Sequence changes in a nanobody modelled against a response regulator receiver domain

The target is a response regulator receiver domain-containing protein from Methylovirgula ligni.

Target sequence: MTFKRLVPVILVVEDEALVRFAAVGMLEDAGFRMIEAANSDEALELLAADSDVQLLFTDVNTPGTINGFALARQVRDRWPQIGIMIASGKQVPQNEKLPAGYRFEQKPYSPAAIVRHARELTSGWRGPAPGTLHLAF

Starting nanobody, numbered sequentially rather than by an antibody scheme: QVQLQESGGGLVQAGGSLRLSCAASGTGSIFPVMGWYRQAPGKEREFVATIYINGSARYADSVKGRFTISRDNAKNTVYLQMNSLKPEDTAVYYCAVVILADLGNPYWGQGTQVTVSS

Folding the sequences together gives this model.
């Protein structure tokens, strides 16, 4: 029996294939395991099917039935253990006002910043463990 | 800033082949992903293929097995080898790149026409 090494799993939600593949490549190079969705509806289906996701990385303007803000809110409510990183081209809220486990990334963003923030938001993750991410919110 | 120079489009009969190329330039720019999109008349622009700097590639289902993307990192040039062309491949083909300093914002070429006659 071969055990998989525990690797943080990130769901990226991005409708633009080139941008999505850039995020995937960058985060895989940094040691994350990646799952992808092109819209919020796919993202919710994947999250309902895969309890191993530790971080949602989504754009504010994600297409689908709901946008990236509404997606992030649903994820927080339904899977409070999942950290949330939201990218936006608009002015981001000051981080001191965001609940723990959230990060708002203003475009343009650097690979180093995204990797660092992804590591911060996944650093306490040990699998589905009640309470730790809830306290971080 | 970022400049994209596409070439290789043209008219070809169904079953034929074309090779597109796109040279990207910009002082100090690194291009982690490069790719191709296309837009047929009256349709929205659609993804065709993309290639990461390490050579990993992805394709739209409609071109898988017929098209091959490759890149020359020394020249910052991406290629699209298009084989077994069909009339539905007729479109303007756009080169697209992402720079390392701004991964969320693609840069687009001017486009090159590919016409596949039956």
């Amino acid at each position: 029996m071969t055990f998989k090494r525990l690797v943080p799993v990130i769901l990226v939600v991005e409708d633009e294939a080139l941008v999505r593949f850039a995020a995937v490549g960058m985060l895989e190079d940094a040691g994350f395991r990646m799952i992808e969705a092109a819209n919020s509806d796919e993202a919710l289906e994947l999250l309902a099917a895969d309890s191993d996701v530790q971080l949602l990385f989504t754009d504010v303007n994600t297409p689908g039935t709901i946008n990236g803000f509404a997606l992030a809110r649903q994820v927080r409510d339904r899977w409070p253990q999942i950290g949330i990183m939201i990218a936006s081209g608009k002015q981001v809220p000051q981080n001191e006002k965001l609940p723990a486990g959230y990060r708002f990334e203003q475009k343009p963003y650097s690979p180093a910043a995204i990797v660092r923030h992804a590591r911060e938001l996944t650093s306490g993750w040990r699998g589905p463990a009640p309470g730790t991410l809830h306290l971080a919110f | 800033q970022v400049q994209l120079q596409e070439s290789g489009g043209g008219l070809v009969q169904a079953g034929g082949s074309l090779r597109l190329s796109c040279a990207a330039s910009g002082t100090g720019s690194i291009f982690p992903v490069m790719g191709w999109y296309r837009q047929a008349p009256g349709k929205e622009r659609e993804f065709v293929a993309t290639i990461y700097i390490n050579g990993s590639a992805r394709y739209a289902d409609s071109v898988k097995g017929r098209f091959t993307i490759s890149r020359d990192n020394a020249k910052n040039t991406v290629y699209l080898q298009m084989n077994s062309l069909k009339p539905e491949d007729t479109a303007v083909y756009y080169c697209a790149v992402v720079i390392l300093a701004d991964l969320g914002n693609p840069y687009w070429g001017q486009g090159t026409q590919v016409t596949v006659s039956s």

All structures and binding effects here are computed, not measured, and may be mistaken.

The first mutant combines P32Y and N105L, and its predicted affinity increases. In CDR1, P32 has no lasting contact with the target, whereas Y32 lies against target A22 and hydrogen bonds to the backbone of G25 and M26. Binder Y52 shifts its hydrogen bonding from target G25 and D29 toward F21. Position 105 stays clear of the target, so the tyrosine is the likelier cause, although it is not tested alone. This mutant becomes the parent sequence.

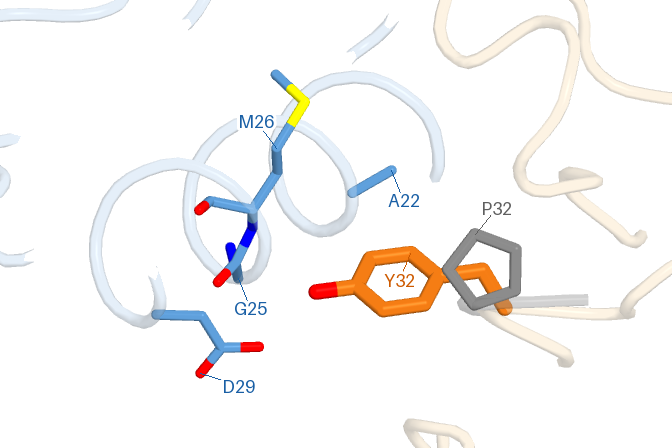
P32Y beside target A22, G25, M26 and D29, with the old side chain in gray, the new one in orange and target residues in blue. Throughout, dashed lines are the polar contacts of just the one model drawn; a bond that most other predictions lack is treated as absent in the text.

With P106R, computed binding is essentially unchanged. This CDR3 position trades a nonpolar contact with target V19 for a salt bridge to E16, while binder W108 loses its own contact with E16. The gains and losses appear to cancel, and the parent sequence is kept.

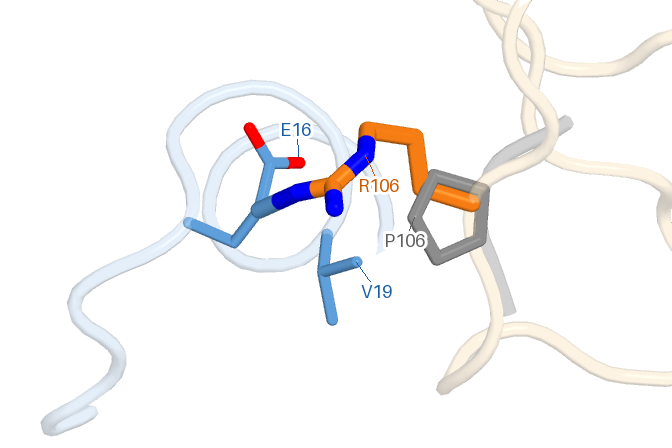
P106R with target E16 and V19.

Y32H, V33W and G104E together have a strongly negative predicted effect. No reliable complex emerges, so the new contacts are unknown. In the parent sequence, V33 sits against target L18 and A22, and G104 lies near V19, K107 and Y109. Crowding at either site or loss of the Y32 hydrogen bonds could be responsible.

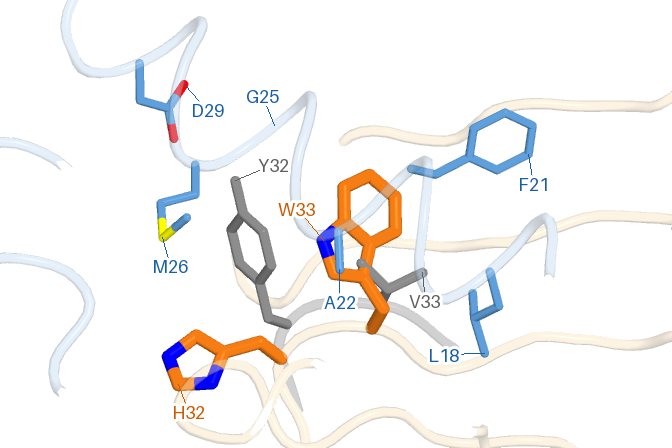
V33W and Y32H with target L18, F21, A22, G25 and M26.

For Y32N, V33W and A101Y, predicted affinity decreases sharply. The short N32 loses the tyrosine's contacts, and Y101 makes no stable ones. W33 leaves target L18 and spreads over F21, A22 and G25, while binder Y52 loses its hold on F21 and G25. The bulky indole may be displacing its neighbor.

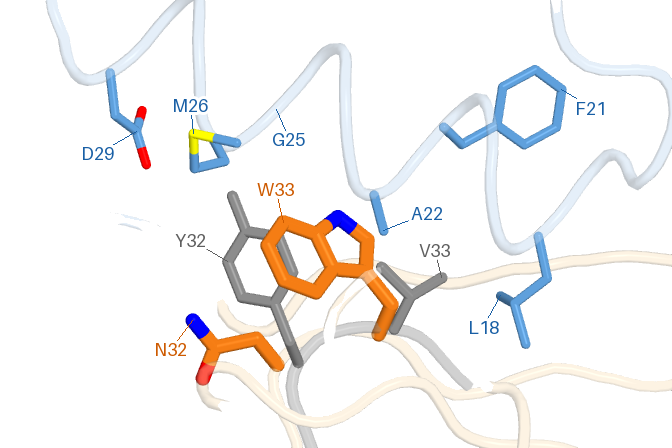
V33W and Y32N with target L18, F21, A22 and G25.

Computed binding goes down with V33I, V98F and L103Y. I33 adds a contact with target F21, but in CDR3, F98 loses V19, and Y103 exchanges M26 and P111 for P108, which binder D102 no longer touches. The two aromatic rings may fit this surface less well than the aliphatic side chains they replace.

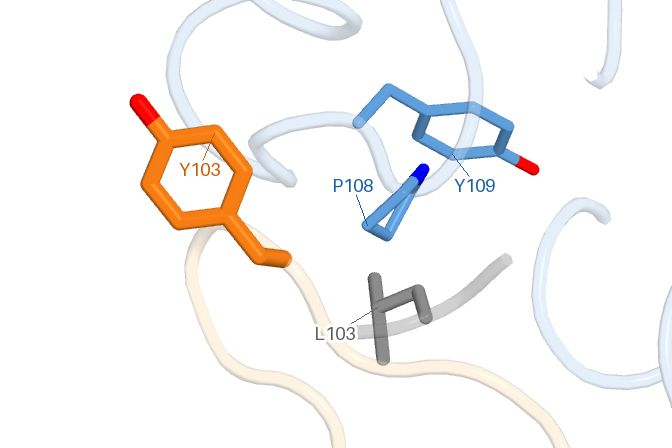
L103Y with target P108 and Y109, the old binder superimposed on the new pose.

The predicted effect of T50W with L100Y is large and negative. In CDR2, W50 reaches target L18 as well as the F21 that threonine touches, and Y100 keeps the leucine's contact with P111. However, the salt bridge from binder R58 to target E36 disappears, possibly because the added bulk shifts CDR2.

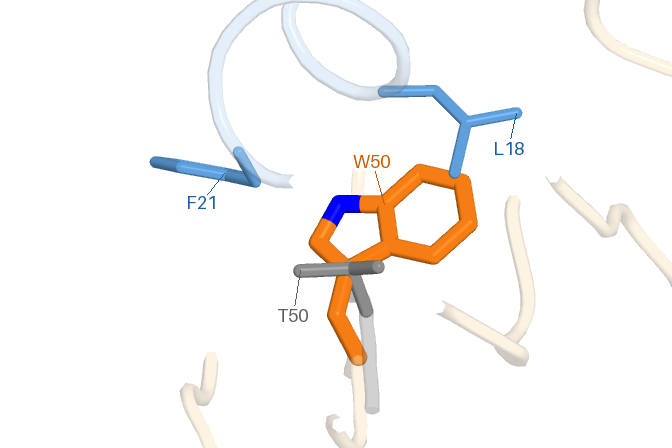
T50W with target L18 and F21.

When G35Y is paired with V98T, computed binding goes down steeply, and the complex cannot be modelled with confidence. In the parent sequence, G35 lies just beside target L18, and V98 meets L18, V19 and A22. A tyrosine may not fit in the glycine's place, and threonine would bring a hydroxyl into a hydrophobic patch.

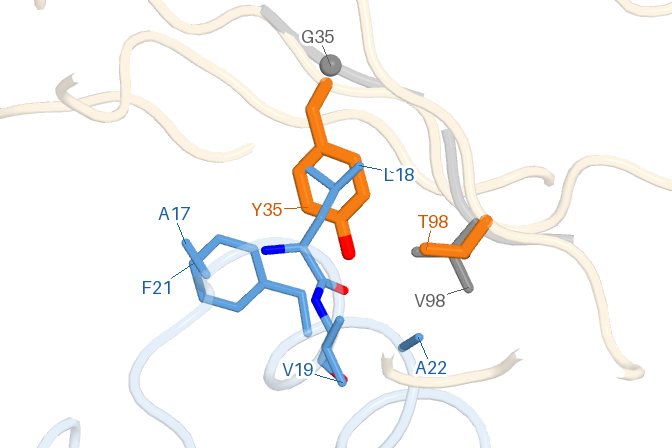
V98T and G35Y with target L18, V19 and A22, the mutant superimposed on the parent pose.

Predicted affinity decreases for the mutant carrying A96T, L100Y and L103T. T96 makes fuller contact with target L18, and Y100 stays on P111. T103 hydrogen bonds to the backbone of target Y109 but gives up the leucine's contacts with M26 and P111. Binder Y32 also loses A22 and its hydrogen bond to M26. The new polar contacts seem not to repay these losses.

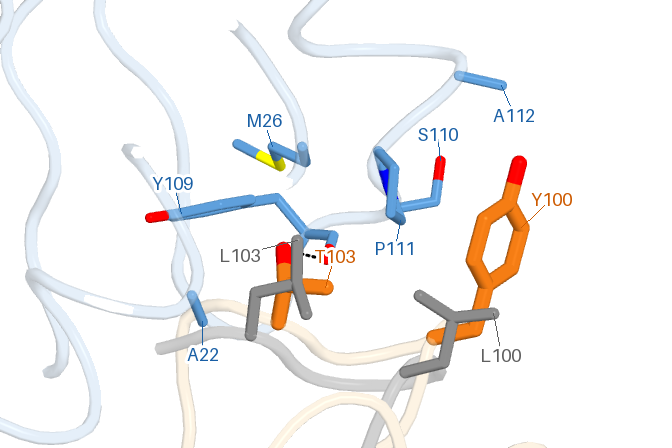
L103T and L100Y with target M26, Y109 and P111.

Y32L with V98F produces a large decrease in predicted affinity. Leucine only grazes target A22 and has no hydroxyl to offer the backbone of G25 and M26, while F98 again loses V19. Binder Y52 takes up hydrogen bonds to target G25, M26 and D29, apparently without making up the difference.

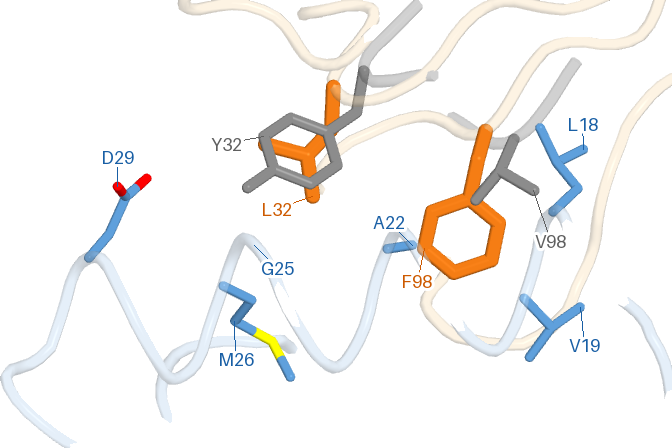
V98F and Y32L with target L18, V19, A22, G25 and M26.

With the single change D102K, computed binding goes up. Lysine touches target P108 as aspartate does, and the adjacent binder L103 gains a main-chain hydrogen bond with target Y109. No salt bridge appears, so the benefit may come from a better seating of CDR3, though the reversed charge could also contribute. D102K joins the parent sequence.

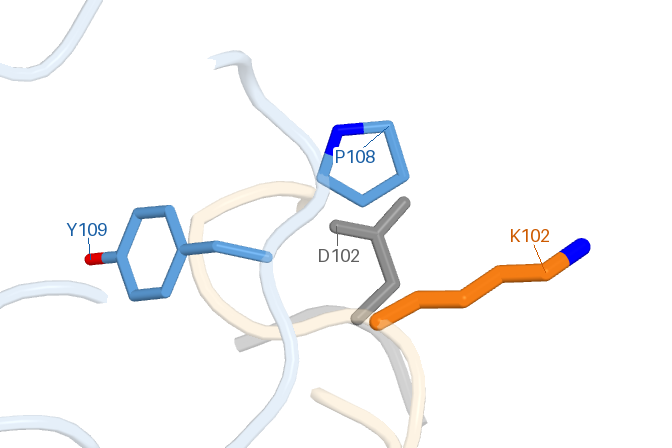
D102K with target P108 and Y109.

V97Y has a negative predicted effect. Both valine and tyrosine make only marginal contact with target L18, and the contacts do not explain the result. V97 is retained.

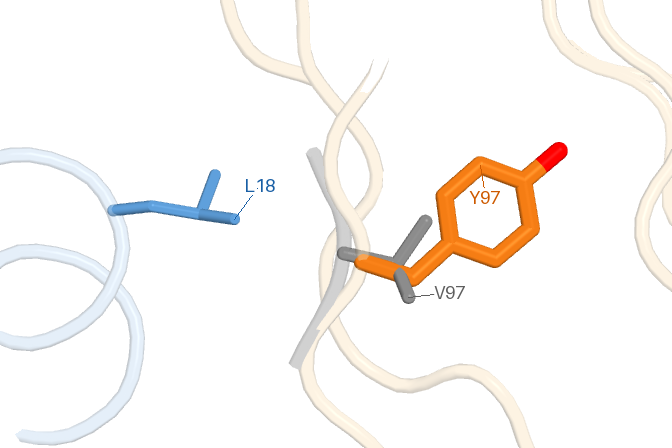
V97Y with target L18.

Combining V33A, R58H and G104N makes computed binding go down markedly. The smaller A33 loses target A22 and hardly reaches L18, and H58 keeps F21 but loses the salt bridge to E36. N104 gains contact with target K107 and Y109, including a hydrogen bond to the Y109 backbone. Any of the three changes could contribute to the drop.

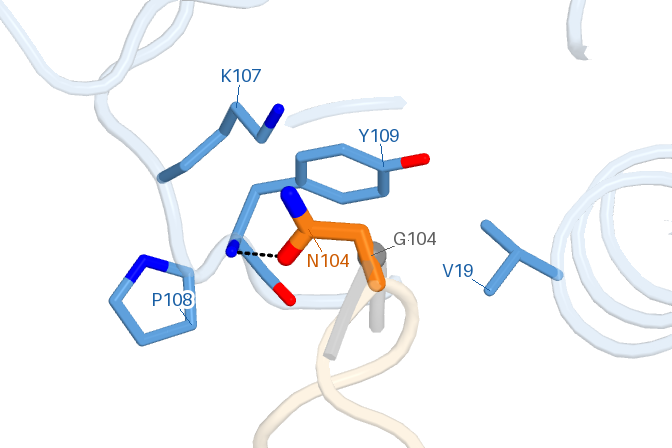
G104N with target V19, K107, P108 and Y109.

For S29D, S56P and A101Q, predicted affinity increases. Binder positions 29 and 56 have no persistent target contact before or after, and Q101 only brushes target Y109, S110 and P111, much as alanine brushes the first two. Binder T50 gains target L18, while Y32 loses its hydrogen bond to G25. These small shifts do not account for the gain. All three changes enter the parent sequence.

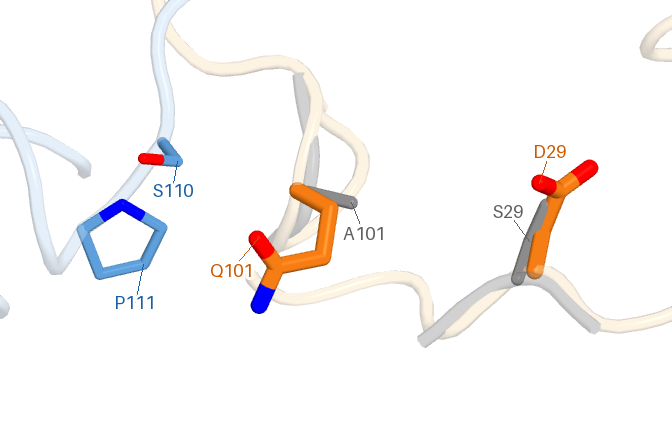
A101Q and S29D, shown with target S110 and P111.

The predicted effect of R58M with G104S is negative. Methionine preserves the contact with target F21 but, being uncharged, cannot form the salt bridge to E36. S104 moves into contact with target K107 and Y109, while binder T50 loses L18 and V98 loses V19. Either the lost charge pair or a shifted CDR3 could be the cause.

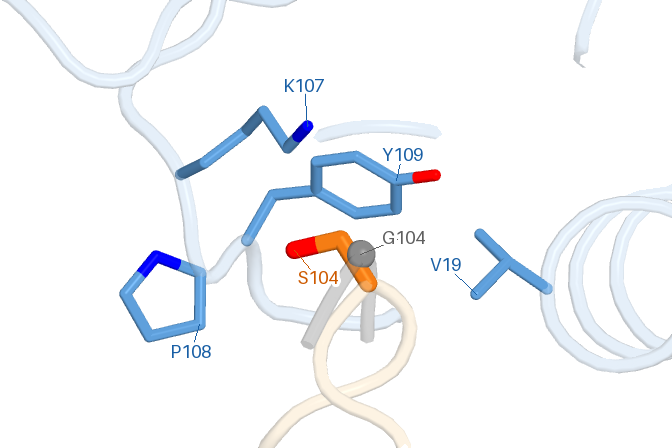
G104S with target V19, K107, P108 and Y109.

V33I with Y52N leaves predicted affinity about level. I33 adds target F21, whereas N52 keeps little of the tyrosine's contact with F21 and G25. Binder Y32 gains hydrogen bonds to target G25 and D29, and V98 loses V19 and A22. Neighboring residues may be compensating for the missing ring. Neither change is adopted.

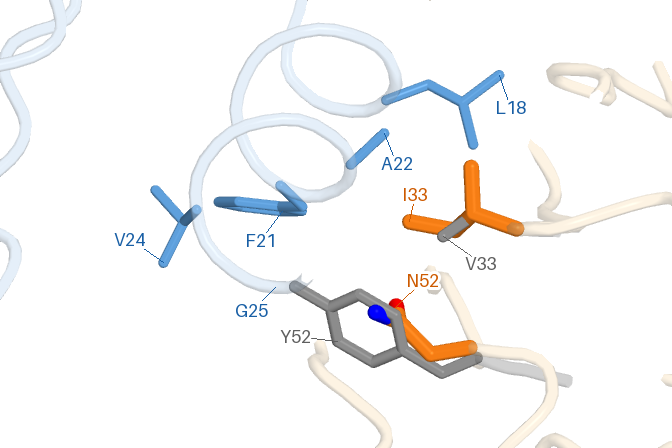
V33I and Y52N with target L18, F21, A22 and G25.

Computed binding goes down with L103W. Tryptophan keeps the leucine's contacts with target M26, Y109 and P111 and extends to A23, F57 and I114, while binder V98 loses V19. The wider contact brings no benefit, perhaps because accommodating the ring disturbs the rest of CDR3.

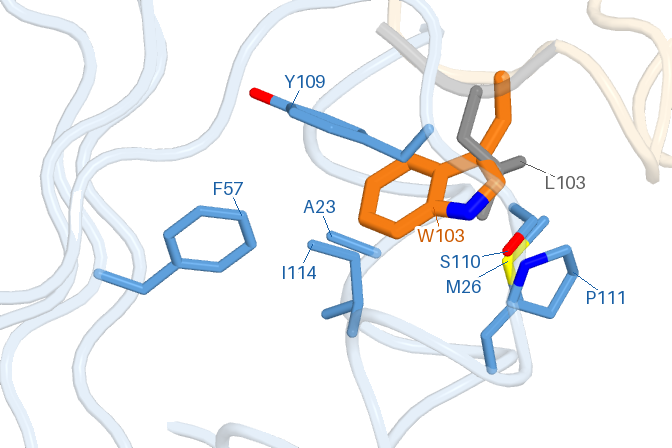
L103W with target A23, M26, F57, Y109, P111 and I114.

On its own, Y32M decreases predicted affinity. Methionine retains neither the tyrosine's contacts with target A22 and M26 nor its hydrogen bond to the M26 backbone. Binder Y52 again turns to target G25, M26 and D29, as it does with leucine at position 32. This isolated change suggests that the site needs the tyrosine's ring and hydroxyl, and that a long hydrophobic chain is not enough.

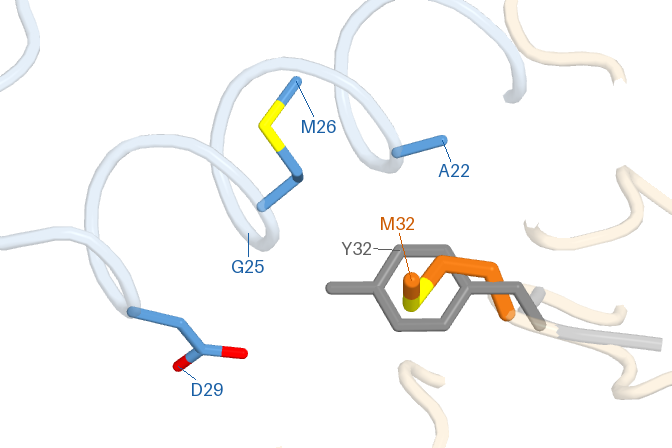
Y32M with target A22, G25, M26 and D29.

G104I has a strongly negative predicted effect. Isoleucine presses against target K107, P108 and Y109, but binder K102 loses P108, Y32 loses side-chain contact with M26, and T50 loses L18. Every mutant that replaces G104 fares worse, which suggests that the loop needs glycine's small size or backbone flexibility here.

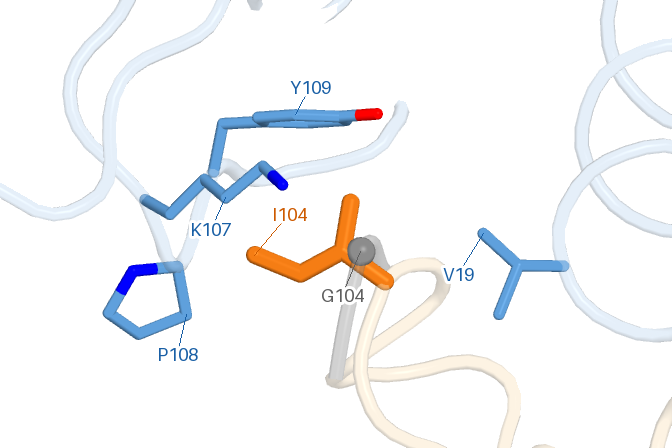
G104I with target V19, K107, P108 and Y109.

The best design carries S29D, P32Y, S56P, A101Q, D102K and N105L. Its predicted binding is far better than that of the starting nanobody, and its interface is modelled with confidence.

Final sequence: QVQLQESGGGLVQAGGSLRLSCAASGTGDIFYVMGWYRQAPGKEREFVATIYINGPARYADSVKGRFTISRDNAKNTVYLQMNSLKPEDTAVYYCAVVILQKLGLPYWGQGTQVTVSS

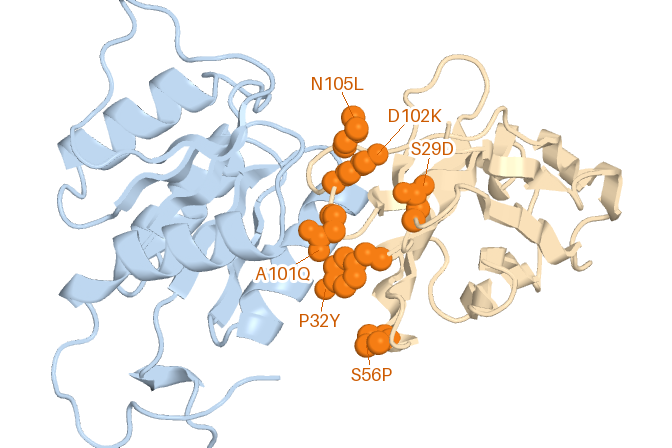
The final complex, with the target in pale blue, the binder in pale orange and the side chains that differ from the start as orange spheres.

Against this target, the predictions favor close nonpolar coverage of the helix bearing L18, V19, F21 and A22. Compact binder residues V33, T50 and V98 supply it, helped by F47, Y52 and P106. Polar anchors lie around this patch: binder Y32 hydrogen bonds to the backbone of target M26, Y37 to E16 and the backbone of A17 and L18, and R58 pairs with E36. Tyrosine at 32 has direct support from a single change. Arginine at 58 also looks preferable, although it is only replaced in combination, and Y37 is never varied.

Along target residues 107 to 111, the predictions favor lysine over aspartate at binder position 102, leucine at 103 to span target M26, Y109 and P111, and glycine at 104. They disfavor tyrosine at 97, tryptophan at 103 and side chains at 104. With less certainty, because the changes come in groups, they also disfavor aromatic residues at 33, 35, 50, 98 and 100. Extra contacts from a larger side chain tend not to help when they cost neighboring residues their own.